The target was glutamine N5-methyltransferase from Bifidobacterium.

Target sequence: MAEIMTIKLGGRTNFVEEIPYGGGAKRSQYGWEEGMTEDQCWEAAQGWWRLEPGRAIRAKLALVLNNDSEVVAIGRIEGVVKGEDRLWLLGKQDATGYEQWLHKHVNRNRSQNPIAYFDEKRFVKPEDVTAETADIIIDDAKN

Starting nanobody, numbered sequentially along the chain: QVQLQESGGGLVQPGGSLRLSCAASGTLIEYSYMGWYRQAPGKERELVASIGSSGSTSYAESVEGRFTISRDNVKNTLYLQMNSLKPEDTAMYYCRDYRTNSWGQGTQVTVSS

The predicted pose of the binder on its target:
Amino acid sequence: MAEIMTIKLGGRTNFVEEIPYGGGAKRSQYGWEEGMTEDQCWEAAQGWWRLEPGRAIRAKLALVLNNDSEVVAIGRIEGVVKGEDRLWLLGKQDATGYEQWLHKHVNRNRSQNPIAYFDEKRFVKPEDVTAETADIIIDDAKN
Amino acid sequence: QVQLQESGGGLVQPGGSLRLSCAASGTLIEYSYMGWYRQAPGKERELVASIGSSGSTSYAESVEGRFTISRDNVKNTLYLQMNSLKPEDTAMYYCRDYRTNSWGQGTQVTVSS
Repeated sequence: MAEIMTIKLGGRTNFVEEIPYGGGAKRSQYGWEEGMTEDQCWEAAQGWWRLEPGRAIRAKLALVLNNDSEVVAIGRIEGVVKGEDRLWLLGKQDATGYEQWLHKHVNRNRSQNPIAYFDEKRFVKPEDVTAETADIIIDDAKN
Repeated sequence: QVQLQESGGGLVQPGGSLRLSCAASGTLIEYSYMGWYRQAPGKERELVASIGSSGSTSYAESVEGRFTISRDNVKNTLYLQMNSLKPEDTAMYYCRDYRTNSWGQGTQVTVSS
């Protein structure tokens, strides 16, 4: 059964000086803020994560969520780059065929893990999304 | 280790053209968000052009229509084609790899009559 990966970004965090980000890199900011393009959102979500590489590569899509669980980018994973104990997703931003999911919400449990996988069948198909559709995954309480 | 090396800068008359190159090693630019920045004397470094993993591009208003960012994934090299150059384009030009927050050492572009 195909799975959809979701990657939840925190709100924008800025630091006076660069701090360790992962994979030997440093950054002075990370997270999501209003005005980021889909490519910027995807780049922000590519790493560095603790995850099982086989499951990530087998995911049909990766949905990037902001801190409100709104879909702000969609990517396709082609591989991973291994750091010490974390991975960077080798993949490209590509919402082709799923544009209707952009700016909709993923209604999921309150999870502290930014990475979560869901069975594809729990999602509203892109062709079935309407202007009234707010969530593209059905709450467990409604199933 | 990511390394970025810019080249192709020089002295050019107004209206001329230059093509900057940024050779990358230690990263695959095909999967990266990359940018060209410039810094004129006494000014802040500013974004000139960017290209995302989708191939989508973005430009500063001051260069749109004159500059073109592109990449060659086989050579792992980022380019900036600069046409219709103006004295205001005089600056040190840098490439950036966002994944590693790596910068090159820069290449000087000077536009003067």

All structures and binding outcomes described here were computed, and none was measured in an experiment.

The first mutant combined Y31D in the binder's CDR1 with S54T in CDR2, and predicted binding was greatly reduced. Y31 had lain against the target's E78, L90, G91 and K92 and hydrogen-bonded to E78, while S54 had hydrogen-bonded to the target's D39 and rested against Q93. The mutant could not be placed reliably on the target. Aspartate would remove the broad ring and bring a negative charge close to E78, and threonine might crowd the bonds to D39, but the two effects could not be separated.

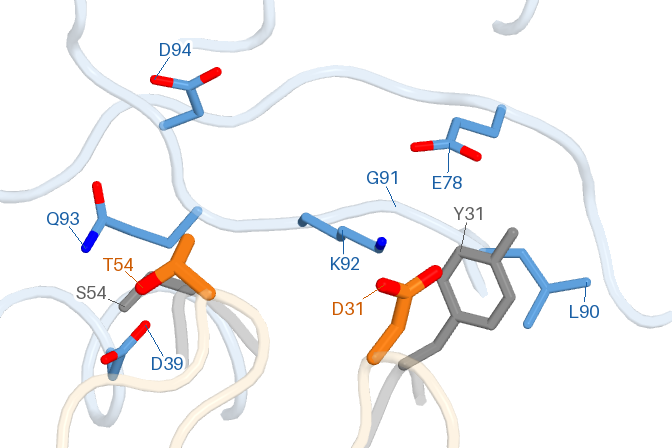
Y31D and S54T overlaid on the earlier pose near target D39, E78 and L90 to D94, with old side chains gray, new ones orange and target residues blue. Each close-up shows one of several predicted models, with close polar atoms joined by dashes; the discussion ignores those that don't recur across predictions.

Y33K in CDR1 and S56H in CDR2 together made predicted binding much weaker. The binder's Y33 had covered D39, Q40 and E43 on a target helix, whereas S56 only grazed D39. No dependable complex emerged. Lysine might seem suited to this acidic patch, but a flexible chain lacks the flat face of tyrosine. That loss was a plausible cause, although the histidine may have contributed.

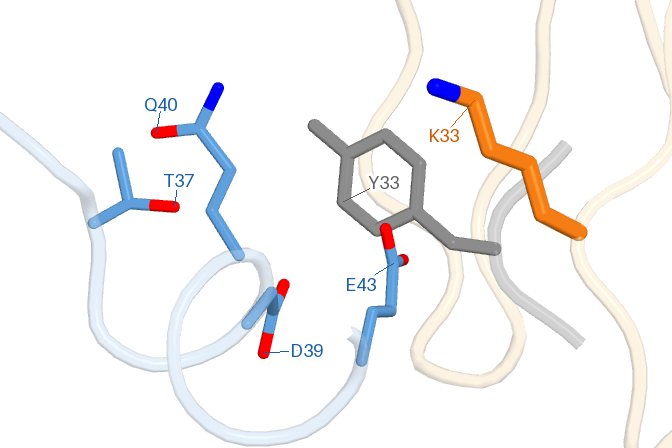
Y33K beside target T37, D39, Q40 and E43.

With Y33W in CDR1 and R99L in CDR3, predicted binding fell sharply and the binding position became uncertain. Tryptophan kept an aromatic ring at position 33, but may have been too large for the space tyrosine filled on the target helix. The binder's R99 had leaned on the target's W88, and leucine offered neither its reach nor a positive charge to attract the ring.

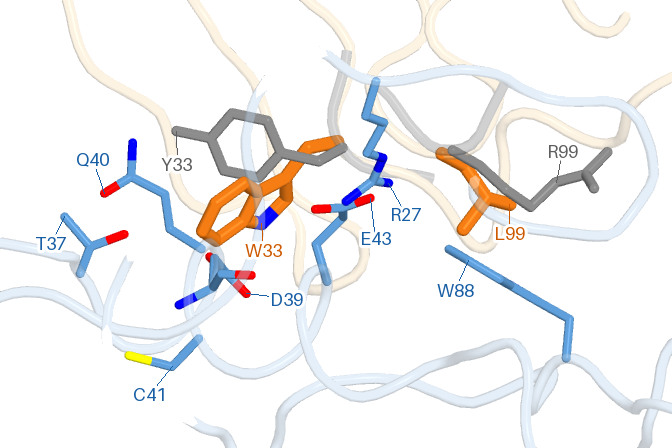
Y33W and R99L overlaid on the earlier pose near target D39, Q40, E43 and W88.

The next mutant paired S54T with Y98N in CDR3, and its predicted binding was far weaker. The binder's Y98 had set its ring against the target's E43 and hydrogen-bonded through its backbone to R27. The modelling gave no trustworthy arrangement, but the shorter asparagine would probably cover less of E43. S54T had now appeared in two much weaker mutants, though never alone.

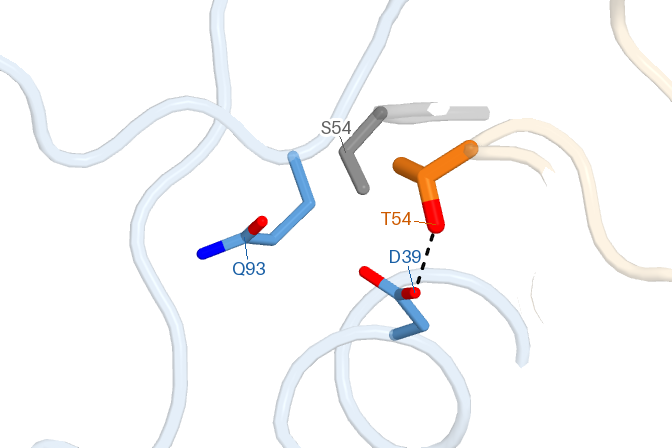
S54T beside target D39 and Q93.

D97N alone, in CDR3, reduced predicted binding. Neither aspartate nor asparagine kept a steady contact with the target, yet the neighboring binder residue Y98 lost its backbone hydrogen bond to the target's R27. This suggested an indirect effect, perhaps a shift in the loop once the charge was removed. The starting design remained the current lead.

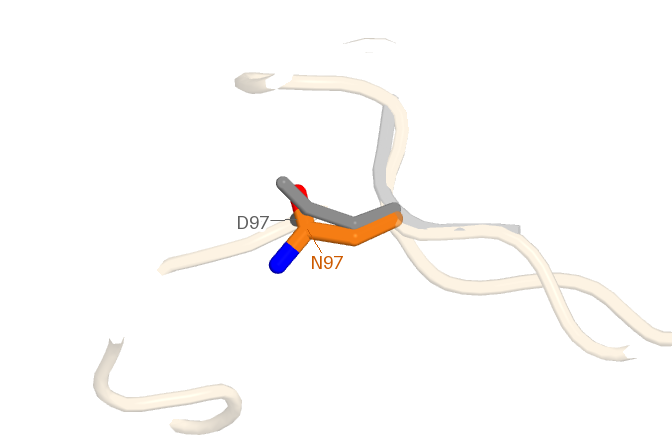
D97N, with no target residue close enough to be drawn.

Predicted binding was improved by T100G, also in CDR3. Threonine had only brushed the target's A25, and glycine lightly touched both A25 and K26, too small a difference to explain the gain. Removing a branched side chain may have let the loop settle more comfortably beside this strand. T100G was carried forward in the current lead, whose model also showed backbone hydrogen bonds from binder Y31 to target Q46 and from binder S53 to target D39, while the bond from binder Y98 to target R27 was absent.

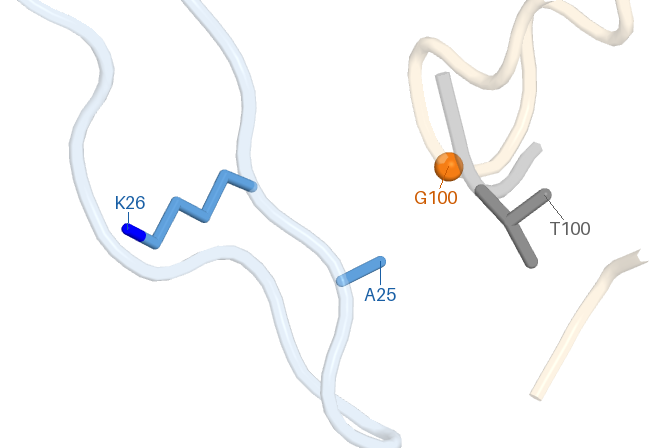
T100G beside target A25 and K26.

Adding Y33F in CDR1 and S53I in CDR2 left predicted binding far below that of the current lead. The binder's S53 had rested against the target's K92 and hydrogen-bonded to the backbone of Q93, in addition to its bond with D39. The mutant had no well-defined fit. Isoleucine would add bulk and lack the hydroxyl needed for the Q93 bond, while phenylalanine would remove a hydroxyl from the polar surroundings of the target helix. Either could have mattered.

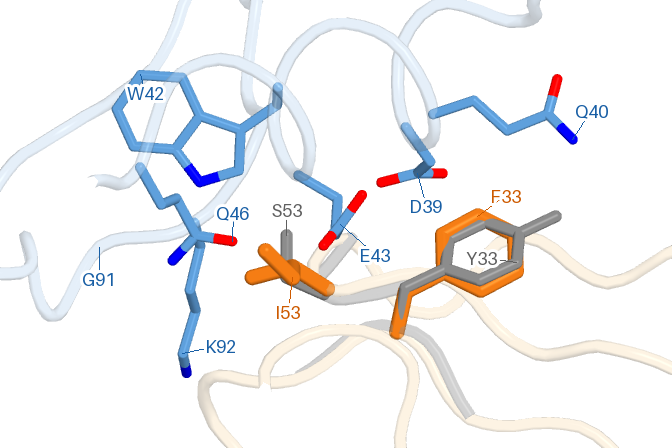
S53I and Y33F overlaid on the earlier pose near target D39, Q40, W42, E43 and K92.

Y31M in CDR1 with G52L in CDR2 also brought a large drop in predicted binding, and no reliable complex was found. Methionine could supply neither the ring that Y31 laid across the target's strand nor its side-chain hydrogen bond to E78. The binder's G52 had made only marginal contact with the target's D39, but a leucine there could have pushed the adjacent S53 and S54 away from their partners.

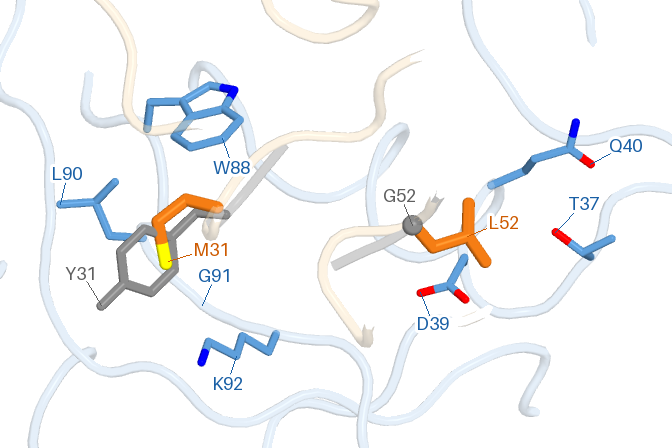
Y31M and G52L overlaid on the earlier pose near target D39, Q40, W88 and L90 to K92.

Predicted binding was much weaker for the mutant carrying S54R in CDR2 and Y98E in CDR3, whose placement was left unresolved. Arginine could in principle pair with the target's D39, but it is far longer than the serine that had bonded there at close range. Glutamate at binder position 98 would replace the ring against the target's E43 with a like charge.

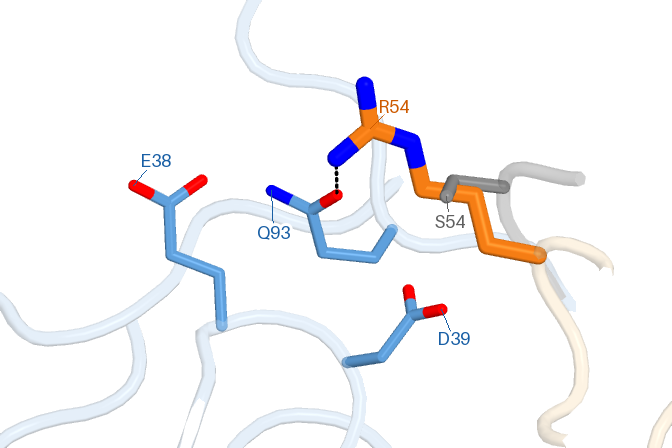
S54R beside target E38, D39 and Q93.

Replacing both CDR1 tyrosines, through Y31R and Y33G, greatly reduced predicted binding. Glycine left no side chain to cover the target's D39, Q40 and E43. Arginine might have paired with the target's E78, but would also have approached the positive K92. With no credible model of the complex, the simplest inference was that too much aromatic surface had been lost.

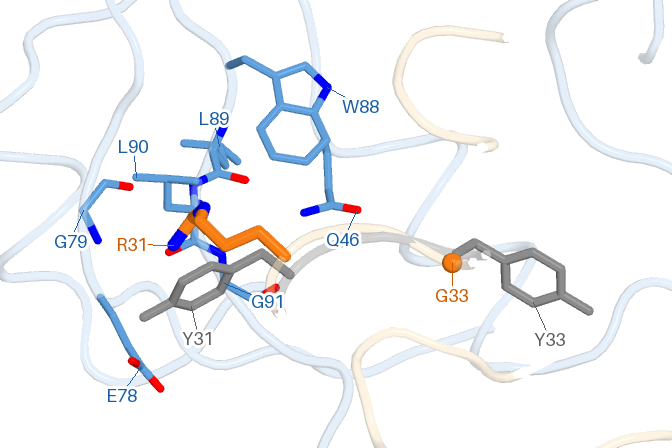
Y31R and Y33G overlaid on the earlier pose near target Q46, E78, W88, L90 and G91.

S56K in CDR2 combined with D97N in CDR3 gave stronger predicted binding. Lysine skimmed the target's D39 much as serine had, and binder position 97 still made no steady contact, so direct contacts did not account for the gain. Both replacements made the binder more positive, which may suit the acidic target helix. D97N had weakened predicted binding on its own, but that was before T100G, and the backbone bond it had disrupted was now already absent. Neither replacement could be credited separately, and both entered the current lead.

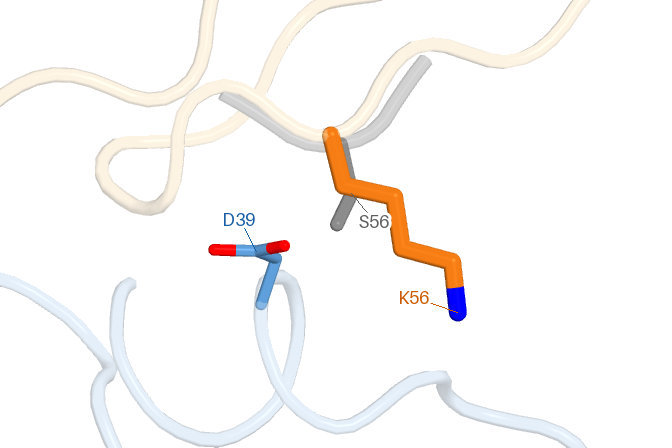
S56K beside target D39.

L28R in CDR1 and S54F in CDR2 sharply weakened predicted binding, leaving no convincing orientation on the target. The binder's L28 had been only in glancing contact with the target's L90. Phenylalanine at position 54 would lose the side-chain hydrogen bond to the target's D39 and put a large ring in a site fitted to serine. That seemed the likelier cause, although it was not tested alone.

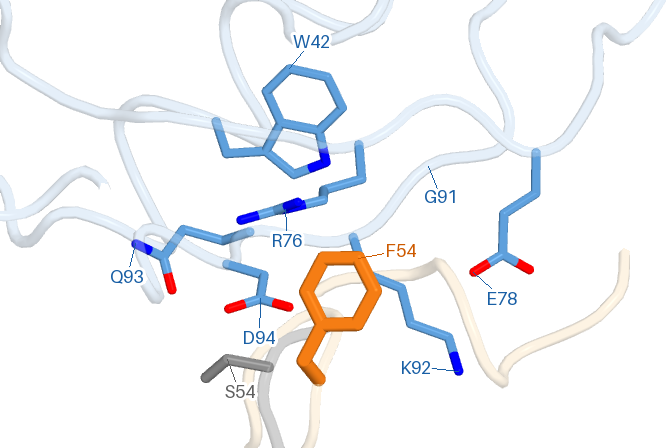
S54F overlaid on the earlier pose near target W42, E78, K92, Q93 and D94.

The mutant with S53T in CDR2 and Y98F in CDR3 showed improved predicted binding. Threonine preserved the hydrogen bonds to the target's D39 and Q93 and the contact with K92, and it also reached W42. Unlike the isoleucine tried earlier, it added a little bulk while keeping a hydroxyl. Phenylalanine lay against the target's E43 as tyrosine had, suggesting that this site did not need the hydroxyl. The new W42 contact was a plausible source of the gain, but the replacements were tested only together, and both were kept.

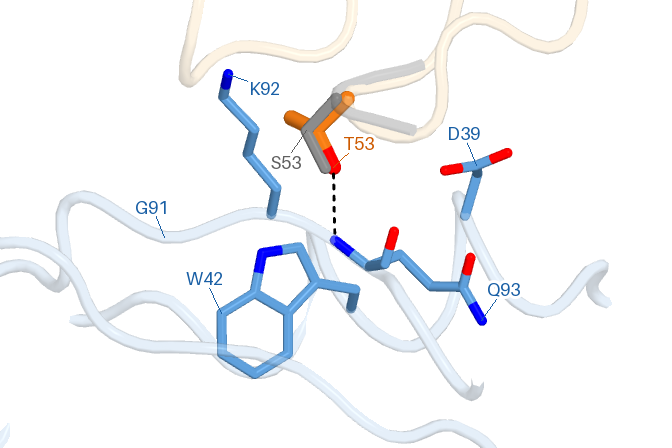
S53T beside target D39, W42, G91, K92 and Q93.

F98V in CDR3 reduced predicted binding relative to this current lead. Valine made no lasting contact with the target, so the contact with E43 disappeared, and the binder's T53 also lost its backbone hydrogen bond to the target's D39. Hydrophobicity alone was evidently insufficient. The ring's reach probably helped seat the binder along the helix.

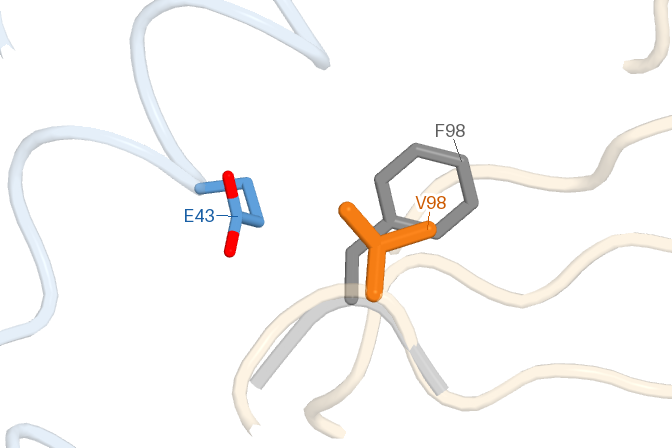
F98V beside target E43.

R99E in CDR3 made predicted binding far weaker, and the complex could no longer be modelled with confidence. This single replacement isolated the importance of the arginine that had rested on the target's W88. Glutamate is shorter, cannot form a cation–π interaction, and might be repelled by the target's nearby E43. The earlier mutant containing R99L was consistent with a need for length and positive charge here.

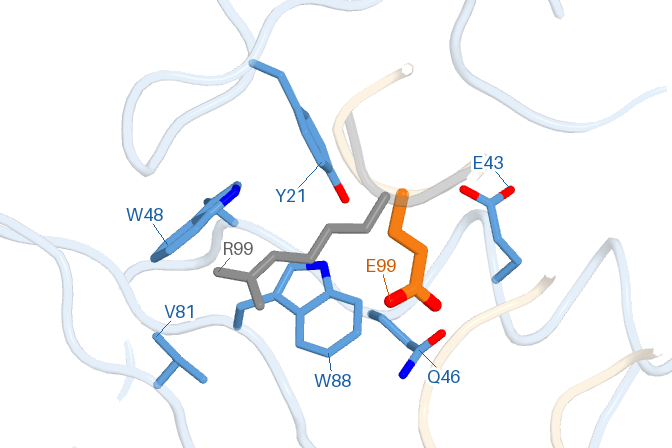
R99E overlaid on the earlier pose near target Y21, E43, Q46, W48, V81 and W88.

The best design overall carried S53T, S56K, D97N, Y98F and T100G. Its predicted binding was much stronger than that of the starting nanobody, and its interface was modelled with confidence.

Final sequence: QVQLQESGGGLVQPGGSLRLSCAASGTLIEYSYMGWYRQAPGKERELVASIGTSGKTSYAESVEGRFTISRDNVKNTLYLQMNSLKPEDTAMYYCRNFRGNSWGQGTQVTVSS

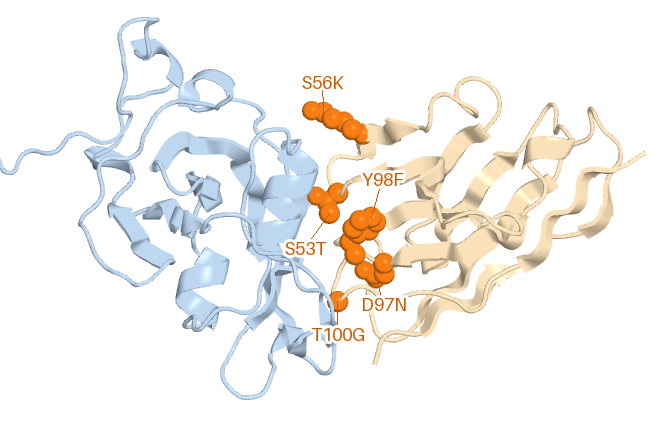
The final complex, with the target pale blue, the binder pale orange and side chains that differ from the start shown as orange spheres.

The predictions favored a binder that spanned the target's D39 to Q46 helix and the adjoining strands. Aromatic side chains carried much of that interface: binder Y31 against target E78, W88 and L90 to K92, Y33 over D39, Q40 and E43, and a ring at position 98 against E43. Small hydroxyl-bearing residues suited CDR2, with T53 bonding to the target's Q93 backbone and touching W42, and S54 bonding to D39. Binder R99 was favored against target W88. Binder E30 formed a salt bridge with target K92, despite lying near E78, and binder N101 hydrogen-bonded to target E18, but neither was varied.

Around these contacts, the predictions favored glycine at binder position 100 and the K56 and N97 pair. They argued most directly against an acidic residue at 99 or a short side chain at 98. Replacing Y31, Y33 or S54, or putting a bulky hydrophobic residue at 52 or 53, also looked best avoided, though that evidence came only from paired replacements.